# Substitutions in a nanobody against riboflavin synthase

A helical glycine on riboflavin synthase from a Planctomycetota bacterium offers its backbone to a nanobody, at a site formed from helices, strands and loops. The structures here are computed rather than measured, and each change in binding is a structure prediction model's judgment of that variant's interface.

Target: MFTGIVERTGVVETAVGTGGGLALRLGVMDGSSRVPWRDVELGESIGVNGACLTVVDFDNGEGSAAVSFDVVPESLEKTALGALRPGDSVNIERSLRAGDSFGGHYVTGHVDGTGEVVEMERQGDQVLFRISTLSGLIDQMLDKGSIAVDGVSLTIVQVNRAECWFSFAAIPHTLAWTTFGALSAGQAVNIETDAFGKWALHGLRLENDQPGGEGRQ

Starting nanobody: QVQLQESGGGLEQPGGSLRLSCATSGVTSNIVFIGWYRQAPGKQRELVATFMSGGGTIYADFVEGRFTISRDNAKNTVYLQMNGLRPEDTAVYYCHAITVNRYTGDDYHYWGQGTQVTVSS

The predicted pose of the binder on its target:
């Protein structure tokens, strides 16, 4: 389980296809994070651009690690992880431990789909990002609701359902500690919608599918 | 002590080119933005172009592909290549940076003293 408070990035060292899956190895360093580094453990869950991946191999260094994951085909299908190449940066969040601060929102690490960066606009000290995506994901979003983009917990500024995009503002702290300072228009991002939006939409579908639901007039 | 020093301004003809430079020194925190603003007489200061922390760039709409921001990290210098100059580009051009303190998360703003660009009409 994650919070969407991303405080470090990693760099792709290798990304090799494995018969429908992907063997992914990342270099992670402590040099730019406020959170002290701790050694990586086998079987640990790590959020990689918001996708929950399990550590299958590692080499710990001094304030660093090289970490390996086996990405299953379903995860490749729902995420932009298959587009990663050596040298690319990714957002890293290690799973919550007992006693950790909870500052974001409930992020499962189960990416719902992808979006594309359409526009970035400087507004004062912030950058407004516009992300296009599928209508099925847009339907689960609300103005001022929570969303995870590449594993970063954000507040939605606006949802445009007709044109199928949403926007959020990134503050200087977010730009400093995440991949968002490196994004360009046209890049794909991973999206996880908030659990509240999913449950509300599920409830509407059940109500609409029930015989006689609308006949109670 | 973060310091920003602009240079490269001057007088140019319509359609001409100039290259502005911003030398930076004293940076001890993460740079989140570094780039260029301009201010014409009687107008508000406005963004021209900026880098974000990871190398992403943002241009104002009025640039219309005419200006290019670039950097040389070895020289700690950010450039603005200005092509296709127009009389309405006449302004004082300022280098601007925002840094974030690694430990507190506080952000700090820094401005250069400006360099004049004049495009004859």
């Amino acid at each position: 389980m994650f919070t969407g408070i991303v405080e470090r990035t990693g760099v792709v060292e290798t990304a090799v296809g494995t018969g429908g899956g992907l063997a992914l190895r990342l270099g992670v360093m402590d040099g730019s994070s406020r959170v002290p580094w701790r050694d990586v453990e086998l079987g640990e869950s790590i959020g990689v651009n918001g996708a929950c991946l399990t550590v299958v191999d590692f080499d710990n260094g001094e304030g660093s690690a090289a970490v390996s994951f086996d990405v299953v085909p379903e995860s490749l299908e729902k995420t932009a992880l298959g587009a990663l190449r050596p040298g690319d940066s990714v957002n890293i969040e290690r799973s919550l431990r007992a006693g950790d601060s909870f500052g974001g929102h409930y992020v499962t690490g189960h990416v719902d789909g992808t979006g594309e960066v359409v526009e970035m606009e400087r507004q004062g000290d912030q950058v407004l990002f516009r992300i296009s995506t599928l209508s099925g994901l847009i339907d689960q979003m609300l103005d001022k609701g929570s969303i995870a983009v590449d594993g970063v917990s954000l507040t939605i500024v606006q949802v445009n359902r007709a044109e199928c995009w949403f926007s959020f503002a990134a503050i200087p702290h977010t730009l400093a500690w995440t991949t968002f300072g490196a994004l360009s228009a046209g890049q794909a991002v991973n999206i996880e919608t908030d659990a509240f939006g999913k449950w509300a939409l599920h409830g509407l579908r059940l109500e609409n599918d029930q015989p006689g639901g609308e006949g109670r007039q | 002590q973060v310091q920003l020093q602009e240079s490269g301004g001057g007088l140019e003809q319509p359609g001409g080119s100039l290259r502005l430079s911003c030398a930076t020194s004293g940076v001890t925190s993460n740079i989140v933005f570094i780039g260029w603003y301009r201010q014409a007489p009687g107008k508000q200061r406005e963004l021209v172009a900026t880098f974000m922390s990871g190398g992403g760039t943002i241009y104002a709409d009025f640039v219309e592909g005419r200006f290019t921001i670039s950097r040389d990290n070895a020289k700690n210098t950010v450039y603005l290549q200005m092509n296709g100059l127009r009389p309405e580009d006449t302004a004082v051009y300022y280098c601007h940076a925002i840094t974030v303190n690694r430990y507190t998360g506080d952000d700090y703003h820094y401005w250069g003293q400006g360099t004049q660009v004049t495009v004859s009409s």

Numbering runs sequentially along each chain, without an antibody scheme. Each round makes a substitution in the parent sequence, the best design so far.

## G56R

What happens when arginine replaces the nanobody's Gly56, in CDR2?

Prediction: The variant is far inferior by the score, and the parent sequence stands. Gly56 forms a backbone hydrogen bond with the target's Gly181, whereas the arginine variant cannot be placed reliably. Such a close approach probably leaves little room for a long side chain.

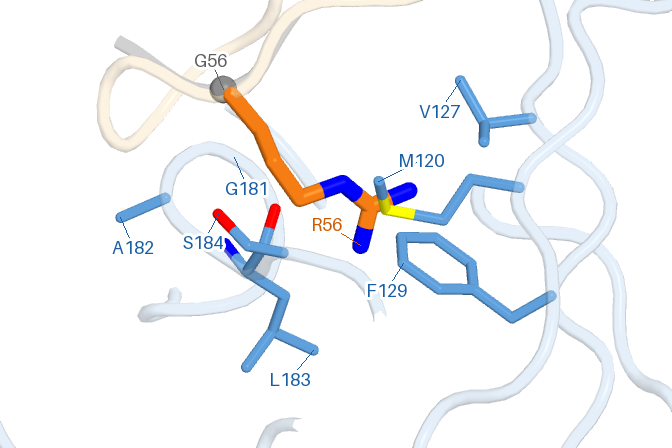
G56R laid onto the parent's pose near the target's Gly181 and Ala182, with the old side chain gray, the new one orange and target residues blue. Dashes in these pictures mark polar contacts in a single prediction; the text follows the consensus of the predictions, so the two can differ.

## I98V

How does the nanobody fare with valine for Ile98, in CDR3?

Prediction: This substitution is predicted to boost binding and joins the parent sequence. Isoleucine rests against the target's Asp125, while the shorter valine only grazes the target's Arg122. Withdrawing hydrocarbon from a carboxylate may help, though no substantial new contact explains the gain.

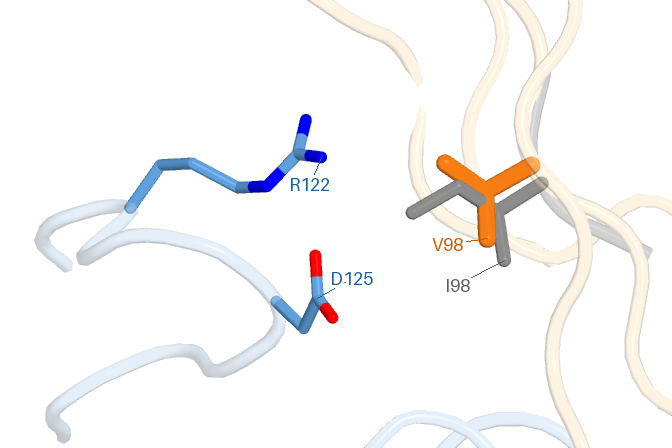
I98V with the target's Arg122 and Asp125.

## I58L

What comes of exchanging Ile58 in CDR2 for its isomer, leucine?

Prediction: The effect is negative, so isoleucine stays. It lies against the target's Met120, Glu121, Arg122 and Val127. Leucine loses Glu121, and the nanobody's Gly55 loses its backbone hydrogen bond to the target's Gly181. Moving the side chain's branch point may unsettle the loop.

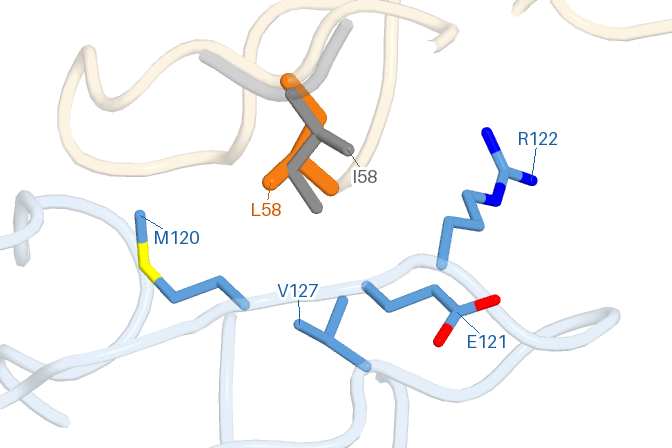
I58L with the target's Met120, Glu121, Arg122 and Val127.

## G56I

How does isoleucine do in place of Gly56 in CDR2?

Prediction: It is inferior by the score and is not kept. Isoleucine touches the target's Ala182 and Ser184, but positions 55 and 56 both give up their backbone bonds to the target's Gly181. Gains elsewhere, including a hydrogen bond from the nanobody's Thr50 to the target's Arg122, do not compensate. As with arginine, added bulk seems incompatible with close backbone pairing.

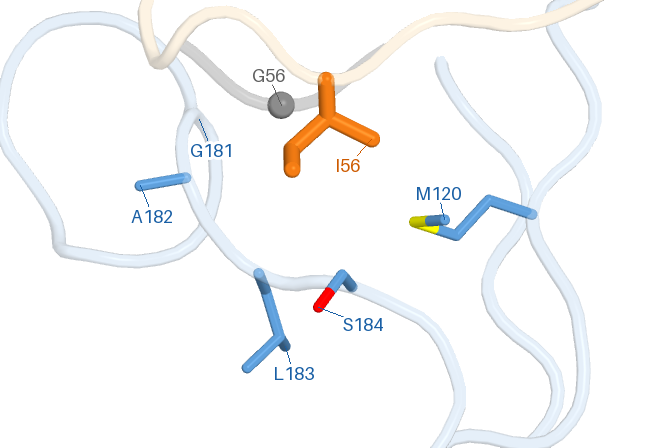
G56I with the target's Gly181, Ala182 and Ser184.

## I58P

What does proline do at position 58 of CDR2?

Prediction: Binding is expected to diminish sharply, and the substitution is dropped. Isoleucine covers the target's strand residues around Met120 and Val127, but with proline the model finds no dependable arrangement. Proline restricts the backbone and lacks an amide hydrogen, so it may distort this part of the nanobody.

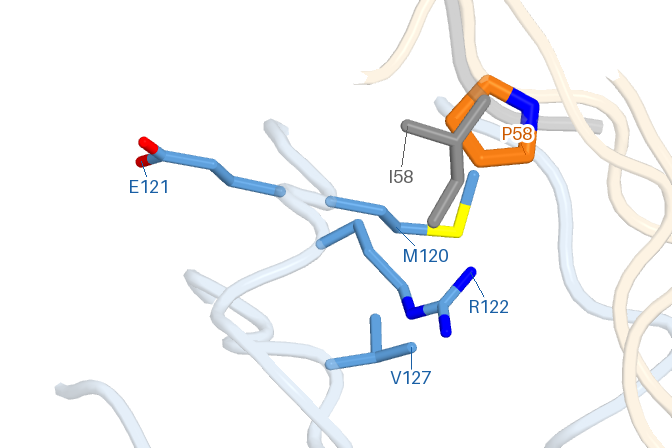
I58P laid onto the parent's pose near the target's Met120, Arg122 and Val127.

## Y103W

What follows when Tyr103 in CDR3 becomes tryptophan?

Prediction: The score is essentially unchanged, and tyrosine remains. Tyrosine has no consistent partner, whereas tryptophan leans on the target's Arg34 and adds a hydrogen bond to it involving the backbone. These contacts with a target loop apparently contribute little.

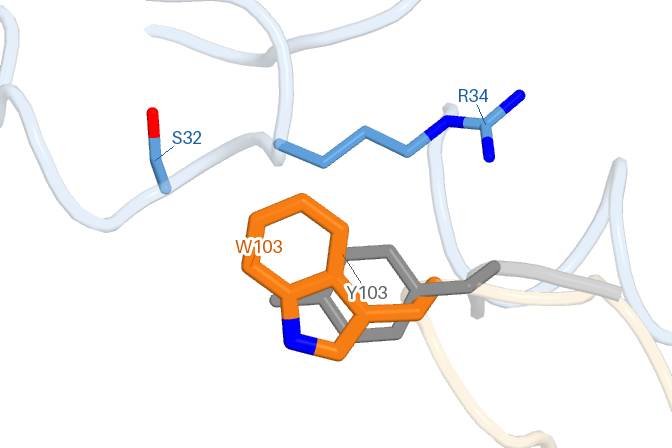
Y103W with the target's Ser32 and Arg34.

## V32M

What is the effect of methionine in place of Val32, in CDR1?

Prediction: The computed effect is negative, leaving valine in place. Both residues meet the target's Pro172 and Leu175, and methionine also reaches Ala176. A compact side chain may suit this helical surface better than a flexible one. The nanobody's Asp61 also comes near the target's Glu119, a possible source of repulsion.

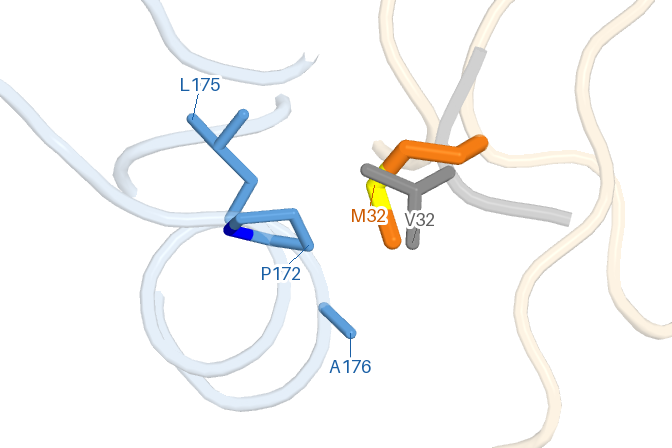
V32M with the target's Pro172, Leu175 and Ala176.

## G105Y

How does the design respond to tyrosine at Gly105, in CDR3?

Prediction: The variant is superior by the score and becomes the parent sequence. Glycine scarcely reaches the target's His173. Tyrosine packs against it and hydrogen-bonds to the target's Arg34, while the nanobody's Phe33 gains contact with the target's Asp125. A ring with a polar tip plausibly suits the space between histidine and arginine.

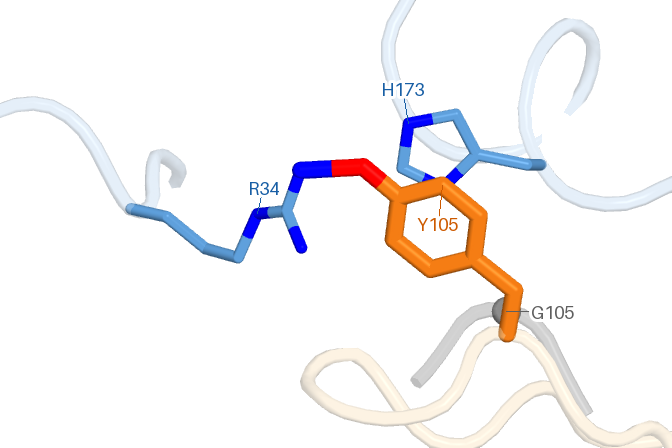
G105Y with the target's Arg34 and His173.

## D107T

What changes when threonine replaces Asp107 in CDR3?

Prediction: The effect is positive, and threonine is carried forward. Aspartate sits near the target's Asp125, pairing two negative charges. Threonine hydrogen-bonds to that residue and touches the target's Pro172. Its hydroxyl and methyl groups probably turn a repulsion into a good fit with both neighbors.

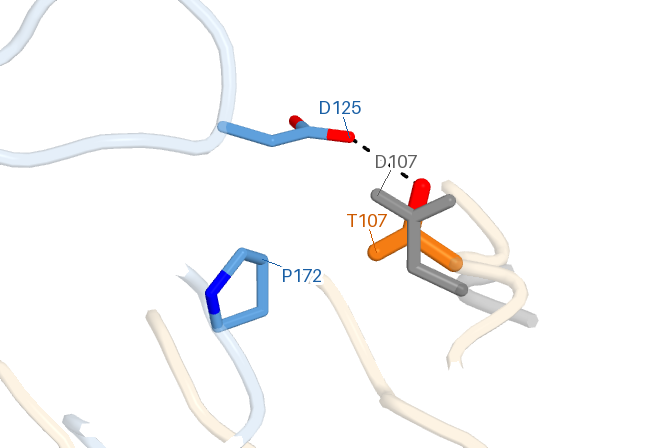
D107T with the target's Asp125 and Pro172.

## Y103W

How does tryptophan at CDR3 position 103 fare alongside Tyr105 and Thr107?

Prediction: The effect is again neutral, so the parent sequence is retained. Tyr103 now brushes the target's Arg34, and tryptophan makes fuller contact. The nanobody's Arg102 also gains a hydrogen bond to the backbone of the target's Ser32, with no evident benefit.

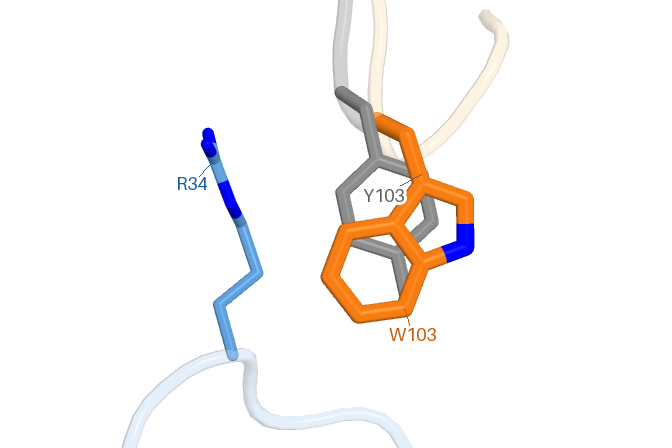
Y103W with the target's Arg34.

## Y103R

What about arginine in place of Tyr103 in CDR3?

Prediction: Arginine is about level with tyrosine by the score and is not adopted. The faint contact with the target's Arg34 disappears, and nothing steady replaces it. Since neither adding nor removing contact matters much, this position appears peripheral.

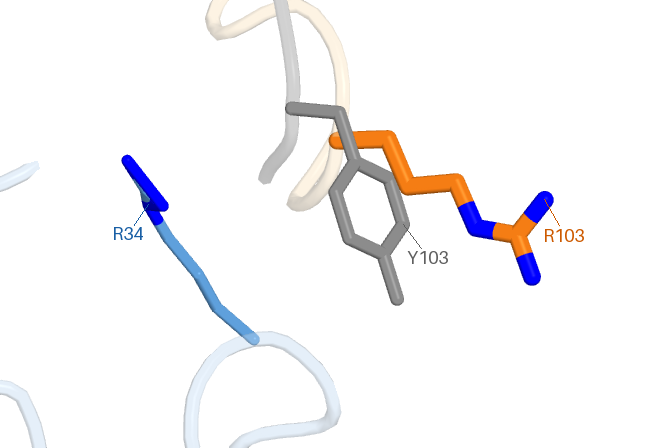
Y103R with the target's Arg34.

## G55R

What results from putting arginine at Gly55, in CDR2?

Prediction: A large drop in binding is expected, and glycine stays. Its backbone hydrogen-bonds to the target's Gly181, while the variant yields no trustworthy complex. Arginine may crowd the target's helix or disfavor a loop shape that glycine adopts easily.

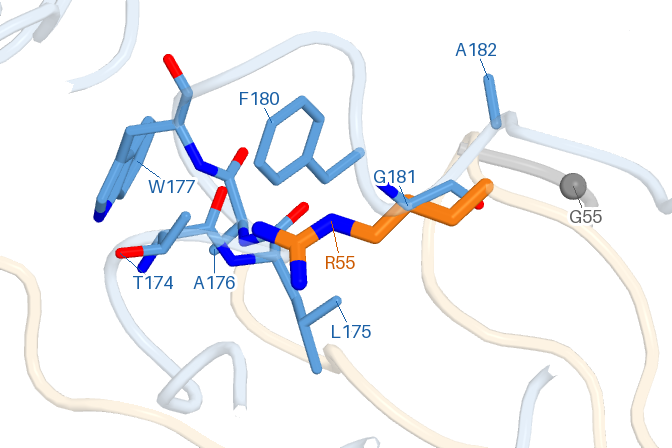
G55R laid onto the parent's pose near the target's Leu175, Phe180 and Gly181.

## V100L

What does lengthening Val100 in CDR3 to leucine do?

Prediction: The score hardly moves, and valine is retained. Leucine keeps the contact with the target's Pro172 and extends to His173 and Trp177, but the nanobody's Ile58 loses touch with the target's Arg122. The changes may offset each other.

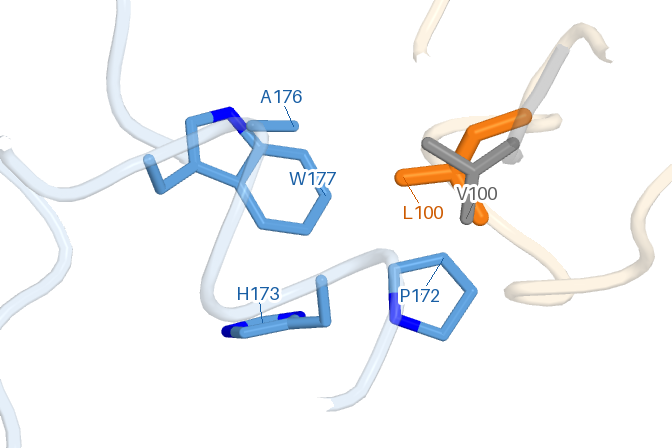
V100L with the target's Pro172, His173 and Trp177.

## F33W

How does tryptophan compare with Phe33, in CDR1?

Prediction: It is predicted to diminish binding, so phenylalanine remains. Both rings contact the target's Arg122, Asp125, Val127 and Leu175, and tryptophan adds a hydrogen bond to the Asp125 backbone. However, the nanobody's Met52 and Tyr105 lose their packing against the target's Val127 and Arg34, respectively. The larger ring may shift the surrounding interface.

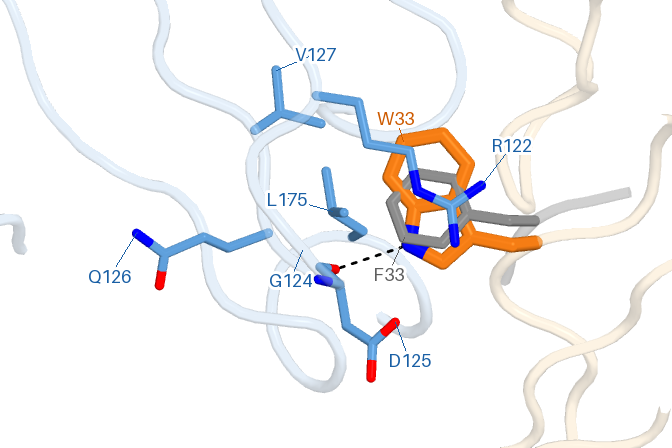
F33W with the target's Arg122, Asp125, Val127 and Leu175.

## I58M

What happens with methionine in place of Ile58 in CDR2?

Prediction: The variant is inferior by the score and is set aside. Methionine keeps this parent's contacts with the target's Met120, Arg122 and Val127 and adds Glu121, while the nanobody's Tyr105 stops packing against the target's Arg34. Local contacts do not explain the decline. Taken with leucine and proline, it suggests that isoleucine's particular branched shape matters.

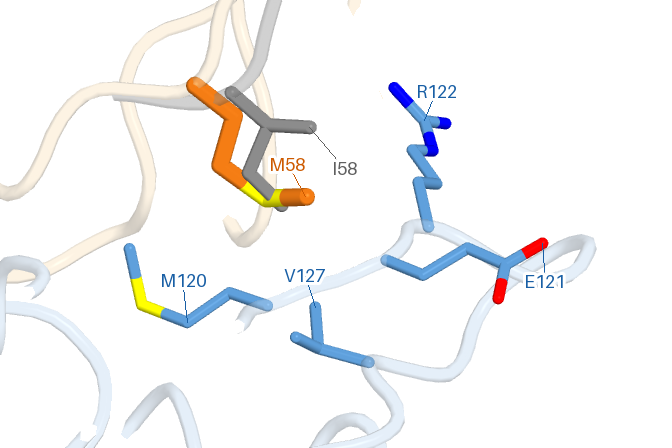
I58M with the target's Met120, Glu121, Arg122 and Val127.

## The resulting design

The best design carries I98V/G105Y/D107T. It is far superior to the starting nanobody by the score, and its interface is predicted with confidence.

Final nanobody: QVQLQESGGGLEQPGGSLRLSCATSGVTSNIVFIGWYRQAPGKQRELVATFMSGGGTIYADFVEGRFTISRDNAKNTVYLQMNGLRPEDTAVYYCHAVTVNRYTYDTYHYWGQGTQVTVSS

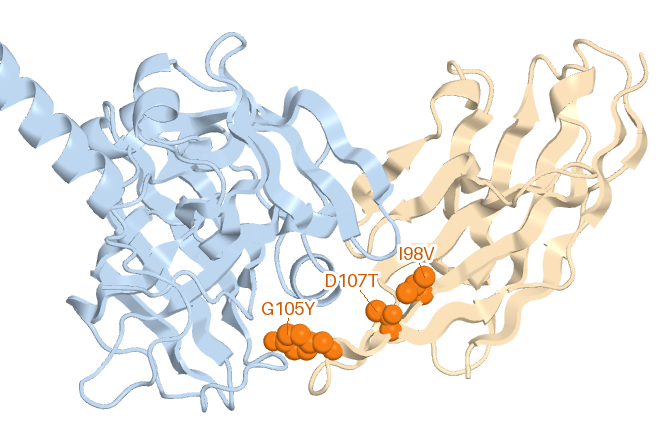
The final complex, with the target pale blue, the nanobody pale orange and side chains that differ from the start as orange spheres.

## What does this target want from a binder?

The predictions favor a CDR2 whose backbone pairs closely with the target's Gly181, with glycine at nanobody positions 55 and 56. They also favor well-fitted hydrophobic side chains: Val32 against the target's Pro172 and Leu175, Phe33 between its Arg122 and Leu175, and Ile58 over its Met120 and Val127.

In CDR3, they favor a small valine at 98, a tyrosine at 105 reaching the target's His173 and Arg34, and a neutral hydrogen-bond donor at 107 facing its Asp125. Positions 100 and 103 tolerate the substitutions tried.

The predictions argue against bulk in the glycine stretch, proline at 58, negative charge beside the target's Asp125, and larger side chains at 32 and 33, even when those add contacts.